User: My target is a luciferase-like domain-containing protein from Chloroflexota, possibly just one domain of it, and I have a 64-residue minibinder.

Target: MSVGIIVPLPAYTLNPAFIAKKAEDLGFESIWYHEHPILPVASESPFPATGGEIPWTYAHFSEPYISLAMAAAVTSKIKLATGITLVPERNPLILAKEIAVLDLHSQGRFIFGVGAGWNREETTMMGGDFDHRWTQTREAVEALKELWTKDEAEYHGQYYDFPPVYCNPKPVQNLTLRFYLEEMLKMFFSV

Starting binder: MEKYFFLFMYYNPGNGKPYYYDVGSKLSEKIIKHAKKKYEKLEKDIPDKDIFLGLLVRVDEDDD

Here is the predicted structure of the unmutated complex.
């Protein structure tokens, strides 16, 4: 049995390098960061854990990849995880590069926690297709796998379509993919 | 999913209350007690007593 931490805090309350080093020194297995780049002011999406209002802290979360890069710089053993990356809200070409560089310089400690999101207004503003977000997420993951494994990567789907490109470096590990389905996401934040 | 279970999470008070919850009853009381004890060691190094972290527990076959 192993214990990790997840940081549900406003970006300005706890330095990622500080808490990651402390957690590593105490033998925590992993550190996890959420992703919500924005929170729509007029959100009508219920908070999955309660069915009610979204906690104010959701508008103030840190950026997960920057936070994990800060953690990576001062640690050598603790795993570095997204819980979760909002895949429909990111360009997969940029995301592929971010993950590969983080994995390289953390010597294979990255865990790719994947989700499709639960906030319609956020997803839509960020360029995702909320009604088909799991199909969009599947395509993005397929594209990421091409970008991570092929010298000349290309992808031709409904949501992502690009001619052959170079995308380097490659990750140093076979990345662990974790899909957080809507049901799993409720468990993740509920009581 | 996945091997990870979310044990409990504290948030900064969005409405004046931290959130504390256990993700289901899939974890034994022994495992929950161990995870809470481990967090108490980290809590000493957190500069503000109103700042809380969430915990995730990875369970191996032998741990139940």
């Amino acid at each position: 049995m192993s214990v990790g931490i997840i940081v549900p805090l406003p970006a300005y309350t706890l330095n990622p390098a500080f808490i990651a080093k402390k957690a590593e020194d105490l033998g925590f297995e992993s550190i996890w960061y959420h992703e919500h780049p924005i929170l729509p002011v007029a959100s009508e999406s219920p908070f999955p854990a309660t069915g009610g209002e979204i906690p104010w802290t959701y508008a103030h979360f840190s950026e997960p990849y920057i936070s994990l890069a800060m953690a990576a710089a001062v640690t050598s053993k603790i795993k570095l995880a997204t819980g979760i990356t909002l895949v429909p809200e990111r360009n997969p070409l940029i995301l592929a590069k971010e993950i590969a560089v983080l994995d390289l310089h953390s010597q294979g400690r990255f865990i790719f926690g994947v989700g499709a999101g639960w906030n319609r207004e956020e997803t839509t503003m960020m360029g995702g297709d909320f009604d088909h977000r799991w199909t969009q997420t599947r395509e993005a993951v397929e594209a990421l796998k091409e970008l991570w494994t092929k010298d000349e990567a290309e992808y031709h789907g409904q949501y992502y379509d690009f001619p052959p490109v170079y995308c380097n470096p490659k990750p140093v590990q076979n990345l662990t993919l974790r899909f957080y389905l809507e049901e799993m996401l409720k468990m993740f934040f509920s009581v | 999913m996945e091997k990870y279970f979310f044990l409990f999470m504290y948030y900064n008070p969005g409405n004046g209350k931290p959130y504390y919850y256990d993700v289901g009853s899939k974890l034994s009381e022994k495992i929950i007690k161990h995870a809470k004890k481990k967090y108490e060691k980290l809590e000493k190094d957190i500069p503000d007593k109103d700042i809380f972290l969430g915990l995730l527990v990875r369970v191996d076959e032998d741990d139940d």

Where is the site?

Advisor: It centres on the target's N-terminal strand, which pairs with the binder's second strand, and includes a neighbouring helix and loops. All structures and all effects on binding here are computed, not measured.

User: Binder Tyr20 grazes target Val191, Asp45 rests on target Lys22, and Asp48 has no steady partner. Do Y20I, D45Q and D48Q together reduce affinity?

Advisor: Yes, predicted affinity falls sharply. The mutant has no reliable pose, so contacts cannot explain why. The starting design remains the incumbent.

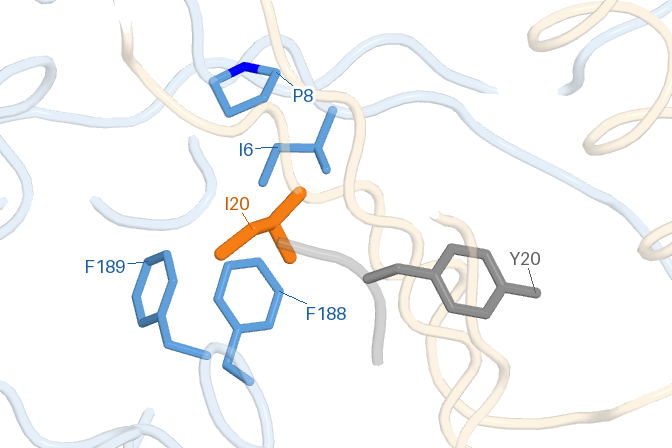
Y20I overlaid on the earlier pose near target Ile6, Pro8, Phe188 and Phe189, with the old side chain gray, the new orange and target residues blue. In every panel, a dashed line is a polar contact in that particular model; the discussion ignores those that don't recur across predictions.

User: Now pair D45Q and D48Q with Y39M, at a helix tyrosine brushing target Phe28. Which binds more strongly, mutant or incumbent?

Advisor: They look equivalent in the predictions, so the incumbent stays. Gln45 only skims target Lys22, while Gln48 hydrogen-bonds to target Thr13's backbone. Both glutamines seem tolerable, which casts suspicion on Y20I earlier.

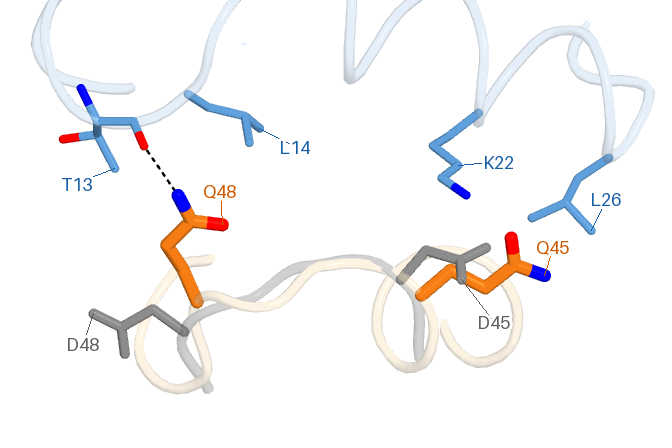
D45Q and D48Q with target Thr13, Leu14, Lys22 and Leu26.

User: On the binder's second strand, Val57 touches target Met1, and Arg58 bonds to target Ser2 and salt-bridges target Glu29. Is V57T with R58E better or worse?

Advisor: Far worse, by prediction, with no dependable pose. Glu58 would plausibly repel target Glu29, though Thr57 may contribute.

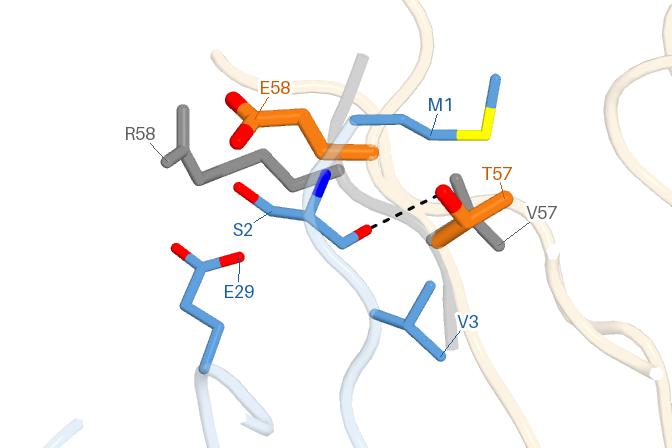
R58E and V57T with target Met1, Ser2, Val3 and Glu29.

User: Binder loop residue Tyr11 contacts target Pro8 and hydrogen-bonds to target Tyr58. What should I expect from Y11M plus V57Y?

Advisor: Binding is expected to diminish greatly, and the placement is uncertain. Methionine lacks tyrosine's ring and hydroxyl, but position 57 changes too, so either could be responsible.

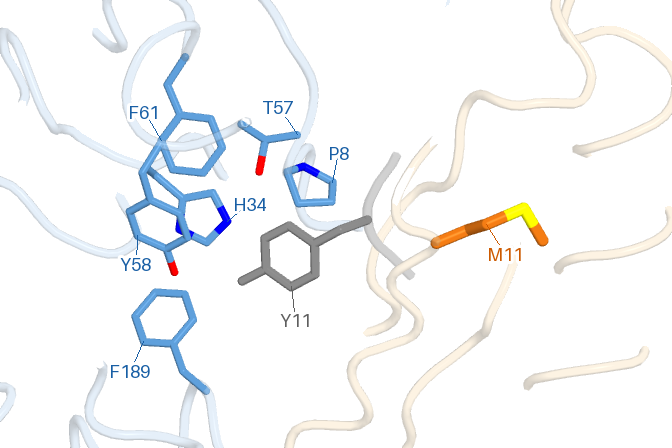
Y11M overlaid on the earlier pose, near target Pro8, His34 and Tyr58.

User: Binder Ile46, in a loop, grazes target Ile19; Asp48 and strand residue Val59 lack steady partners. After I46L, D48Q and V59L, is binding more or less avid?

Advisor: More avid, the predictions suggest, and this becomes the incumbent. Leu59 reaches target Met1, Leu46 brushes target Leu14 and Ile19, and Gln48 skims target Thr13. Binder Pro47 now meets target Leu14, and Asp45 salt-bridges target Lys22. Extra hydrophobic contact may help, though no swap is isolated.

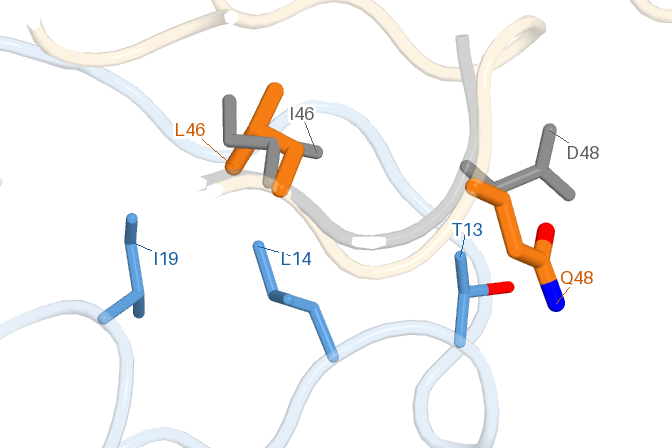
I46L and D48Q with target Thr13, Leu14 and Ile19.

User: In the binder's strands, Leu7 lies against target Phe188, and Leu55 lightly touches target Val3 through Ile6 and Phe28. Do L7F and L55F keep, gain or lose binding?

Advisor: They are predicted to lose a great deal. Phe7 shifts to target Ile6 and Phe55 presses on target Val3 and Ile5, while binder Leu53 loses target Ile19. The rings may crowd the paired strands.

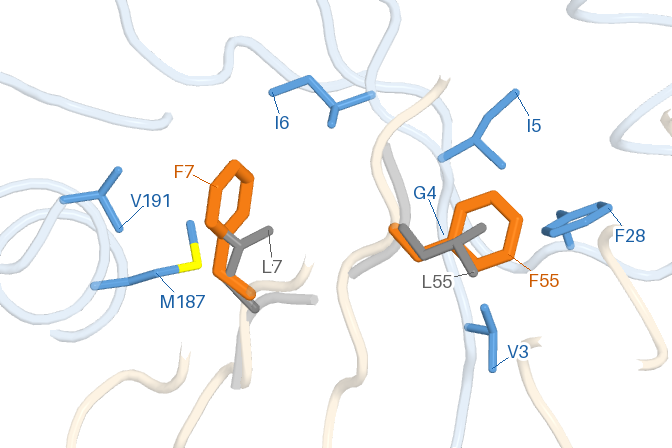
L55F and L7F with target Val3 through Ile6, Phe28 and Met187.

User: Binder helix residue Ala35 sits against target Val3. Does A35I, with L46Y beside target Leu14 and Ile19, reduce affinity?

Advisor: Yes, modelled affinity drops steeply, and no convincing pose emerges. Both swaps add bulk, so either might overfill its space.

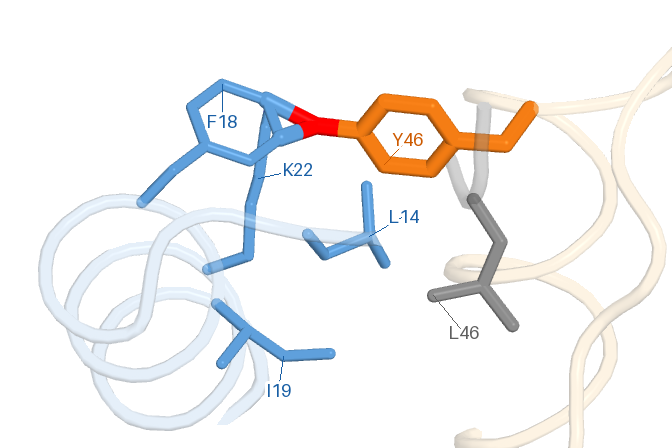
L46Y with target Leu14, Phe18, Ile19 and Lys22.

User: Binder Gly24 has no steady partner, Asp45 pairs with target Lys22, and Asp63 bonds to target Met1's backbone. How does G24T, D45Q, D63E rank?

Advisor: Level with the incumbent in predicted binding, so it is not adopted. Gln45 hydrogen-bonds to target Lys22, Glu63 keeps the backbone bond, and Thr24 finds no partner. The salt bridge appears dispensable.

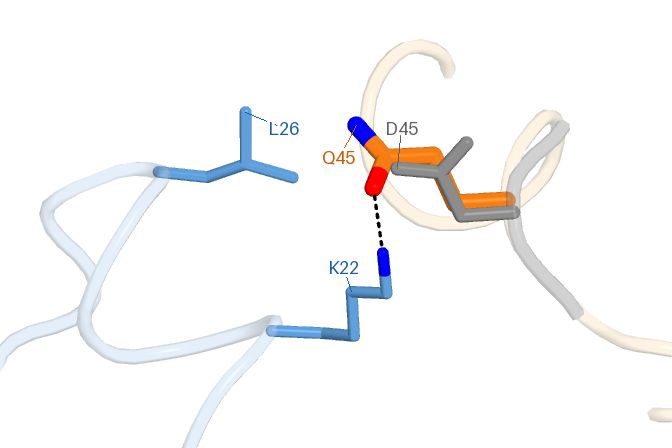
D45Q with target Lys22 and Leu26.

User: Binder helix residue Lys38 lies across target Val3, Gly27 and Phe28, bonding to target Leu26's backbone. In the loops, Tyr19 grazes target Thr50 and Asp60 bonds to target Met1. Is Y19I, K38M, D60K better or worse?

Advisor: Neither; computed binding is about the same. Met38 keeps the packing without the hydrogen bond, suggesting that lysine's long carbon chain matters more than its charge. Ile19 stays marginal, and Lys60 loses contact.

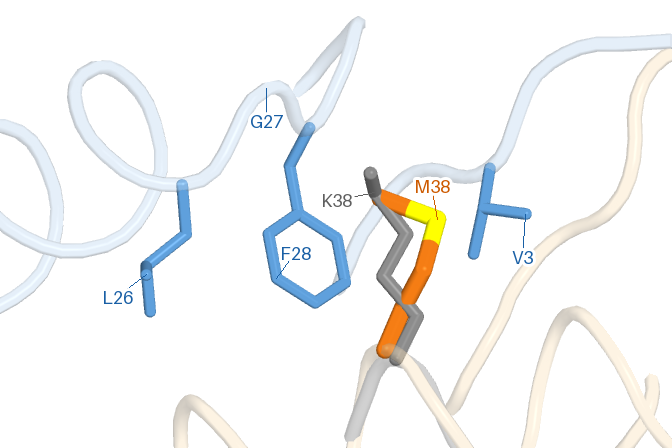
K38M with target Val3, Leu26, Gly27 and Phe28.

User: Binder loop residue Leu53 nestles among target Val7, Leu9 and Ile19; strand residue Lys3 has no steady partner. What is the expected effect of K3R with L53K?

Advisor: It is expected to diminish binding. Lys53 makes no lasting contact, and Arg3 just brushes target Met184. A charge probably suits that oily patch poorly.

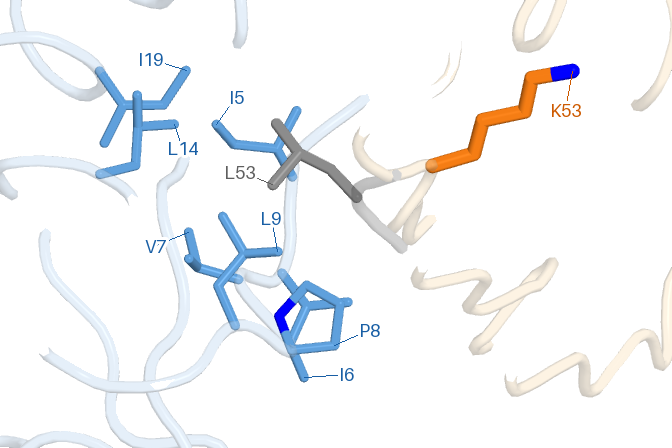
L53K with target Val7, Leu9, Leu14 and Ile19.

User: Binder helix residue Ile31 touches target Met1, and loop residue Gly14 has no steady partner. After G14V and I31W, is binding more or less avid?

Advisor: Apparently neither; predicted binding is unchanged. Trp31 still meets target Met1 and Val14 gains nothing. The target's chain end seems to leave room for bulk without rewarding it.

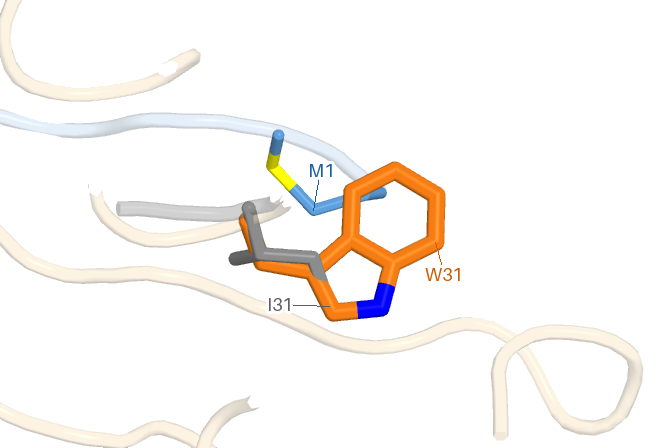
I31W with target Met1.

User: Binder Gly54 pairs backbones with target Ile6, Arg58 holds target Ser2 and Glu29, and Tyr39 grazes target Phe28. Do Y39F, G54E and R58M keep, gain or lose binding?

Advisor: A large loss is predicted. The backbone bonds survive, and Glu54 even hydrogen-bonds to target His34, but Met58 gives up the salt bridge and the side-chain bond to target Ser2. Phe39 changes little. That lost pairing, or crowding where glycine was, could explain it.

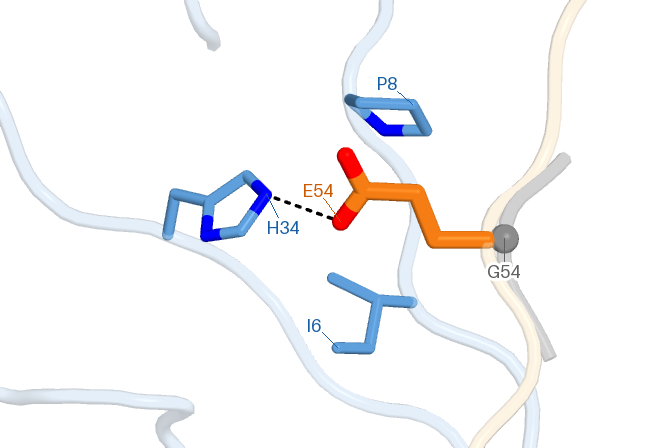
G54E with target Ile6, Pro8 and His34.

User: Binder Lys41 leans on target Leu26 and Pro47 on target Leu14. Do K41G and P47A reduce affinity?

Advisor: Yes, predicted affinity decreases. Gly41 scarcely reaches target Leu26, and Ala47 loses its partner. Besides removing contact, these swaps may loosen the binder's helix and the following loop.

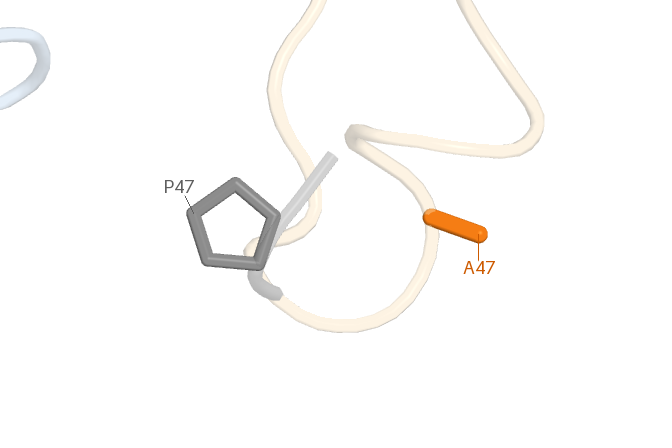
P47A, with the old binder overlaid on the new pose and no target residue near enough to draw.

User: Binder Leu56 pairs backbones with target Gly4 and contacts target Ile5, Ile6, Trp32 and Phe188. Rank L56N, combined with K38L near target Val3 and L59F at target Met1.

Advisor: The incumbent is predicted to bind more strongly. Asn56 adds a hydrogen bond to target Gly4 but loses target Ile5, Ile6 and Phe188. Leu38 loses target Gly27 and its hydrogen bond, while Phe59 retains target Met1. Reduced hydrophobic packing is a plausible cause.

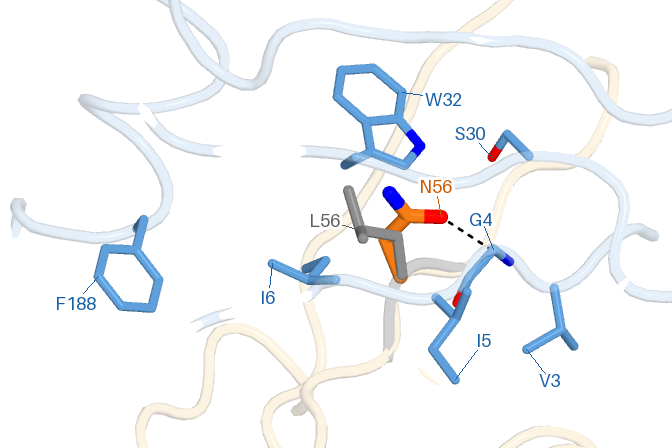
L56N with target Gly4, Ile5, Ile6, Trp32 and Phe188.

User: Is K3P, I31T, D45G better or worse? It alters the binder's partnerless Lys3 and its helix contacts with target Met1 and Lys22.

Advisor: Much worse in the predictions, without a trustworthy pose. Proline in a strand and glycine in a helix could destabilize the binder, and threonine is less hydrophobic than isoleucine.

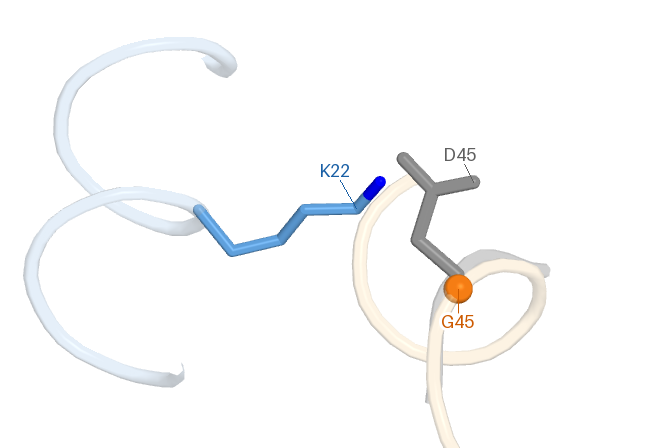
D45G with target Lys22.

User: What should I expect from L7V and L46S, at the binder leucines facing target Phe188 and target Leu14 and Ile19?

Advisor: Binding is expected to diminish severely, with no settled pose. Both positions now appear in much weaker mutants whether enlarged or shrunk, hinting that leucine's size fits, though neither changes alone.

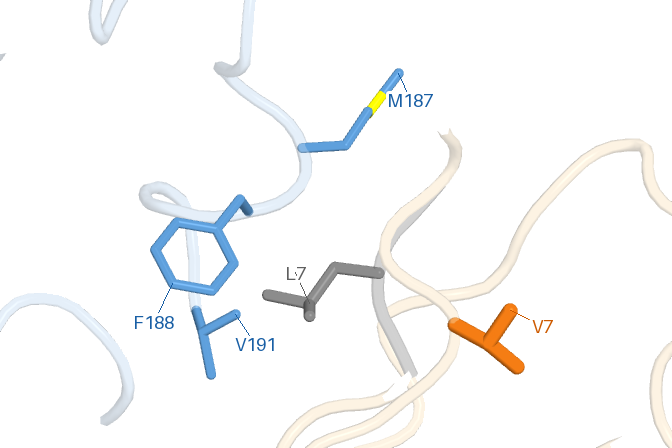
L7V overlaid on the earlier pose, near target Met187, Phe188 and Val191.

User: Binder Pro13's backbone bonds to target Trp56, and Tyr19 grazes target Ala49, Thr50 and Val191. After P13A and Y19K, is binding more or less avid?

Advisor: Modelled binding looks unchanged. Ala13 merely brushes target Trp56 and Lys19 has no steady partner, so these loop contacts seem peripheral.

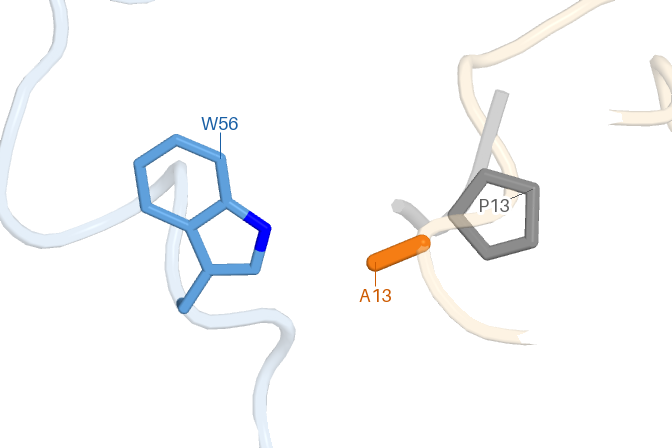
P13A beside target Trp56, with the old binder overlaid on the new pose.

User: Binder Phe6, on the first strand, has no steady partner in the incumbent, and Leu55 skims the target's strand and Phe28. Do F6L and L55V keep, gain or lose binding?

Advisor: They are predicted to gain, making this the incumbent. Leu6 grazes target Ile6 and Met187, and Val55 lightly touches target Val3, Gly4 and Ile6. Binder Met9 adds target Pro8, and Tyr11 adds target Phe47 and Ala49. Smaller side chains, including strand-friendly valine, may let the binder seat better, though the swaps cannot be separated.

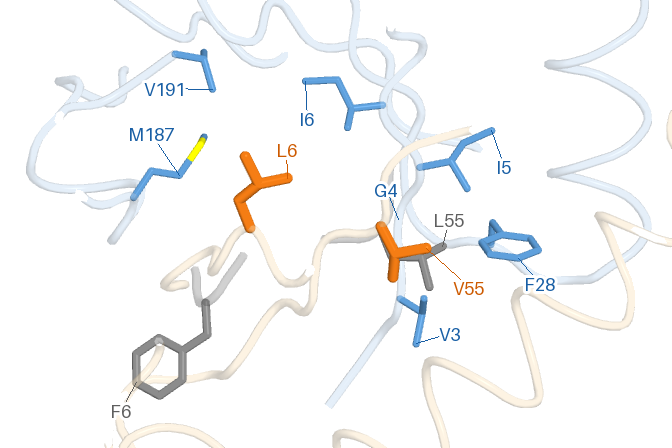
L55V and F6L with target Val3 through Ile6, Phe28 and Met187.

User: Which design is best overall, and what does this target want?

Advisor: That last mutant, carrying F6L, I46L, D48Q, L55V and V59L. Its modelled interface is confident, and its predicted binding is far better than the starting design's.

Final binder: MEKYFLLFMYYNPGNGKPYYYDVGSKLSEKIIKHAKKKYEKLEKDLPQKDIFLGVLVRLDEDDD

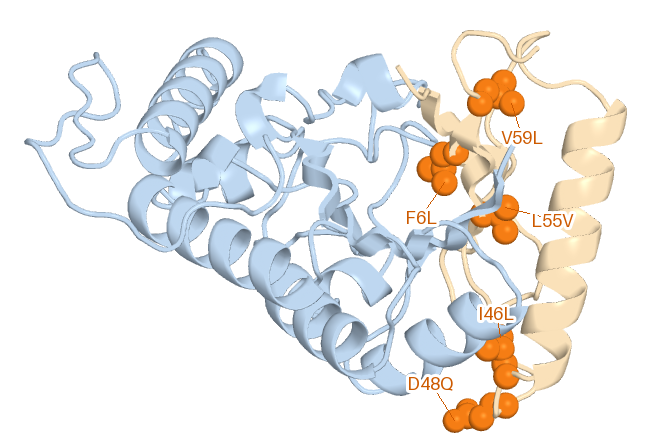
The final complex, target pale blue and binder pale orange, with side chains that differ from the start as orange spheres.

Advisor: Since swaps come in groups, individual preferences are inferences. The predictions favor a binder strand pairing with target Ser2, Gly4 and Ile6, with glycine at 54, compact valine at 55, hydrophobic leucine at 56, and arginine at 58 facing target Glu29. Binder Val57 and Leu59 cover target Met1.

They also favor nonpolar binder residues against the target's helix and adjoining loop, notably Leu42, Leu46, Pro47 and Leu53, plus a long side chain at 38 and retention of Leu7, Tyr11 and Tyr20. Binder positions 13, 14, 19 and 24 look permissive.

They disfavor charged or polar groups at binder 53 and 56, losing Arg58, added bulk along the paired strands, and glycine or proline within helices and strands.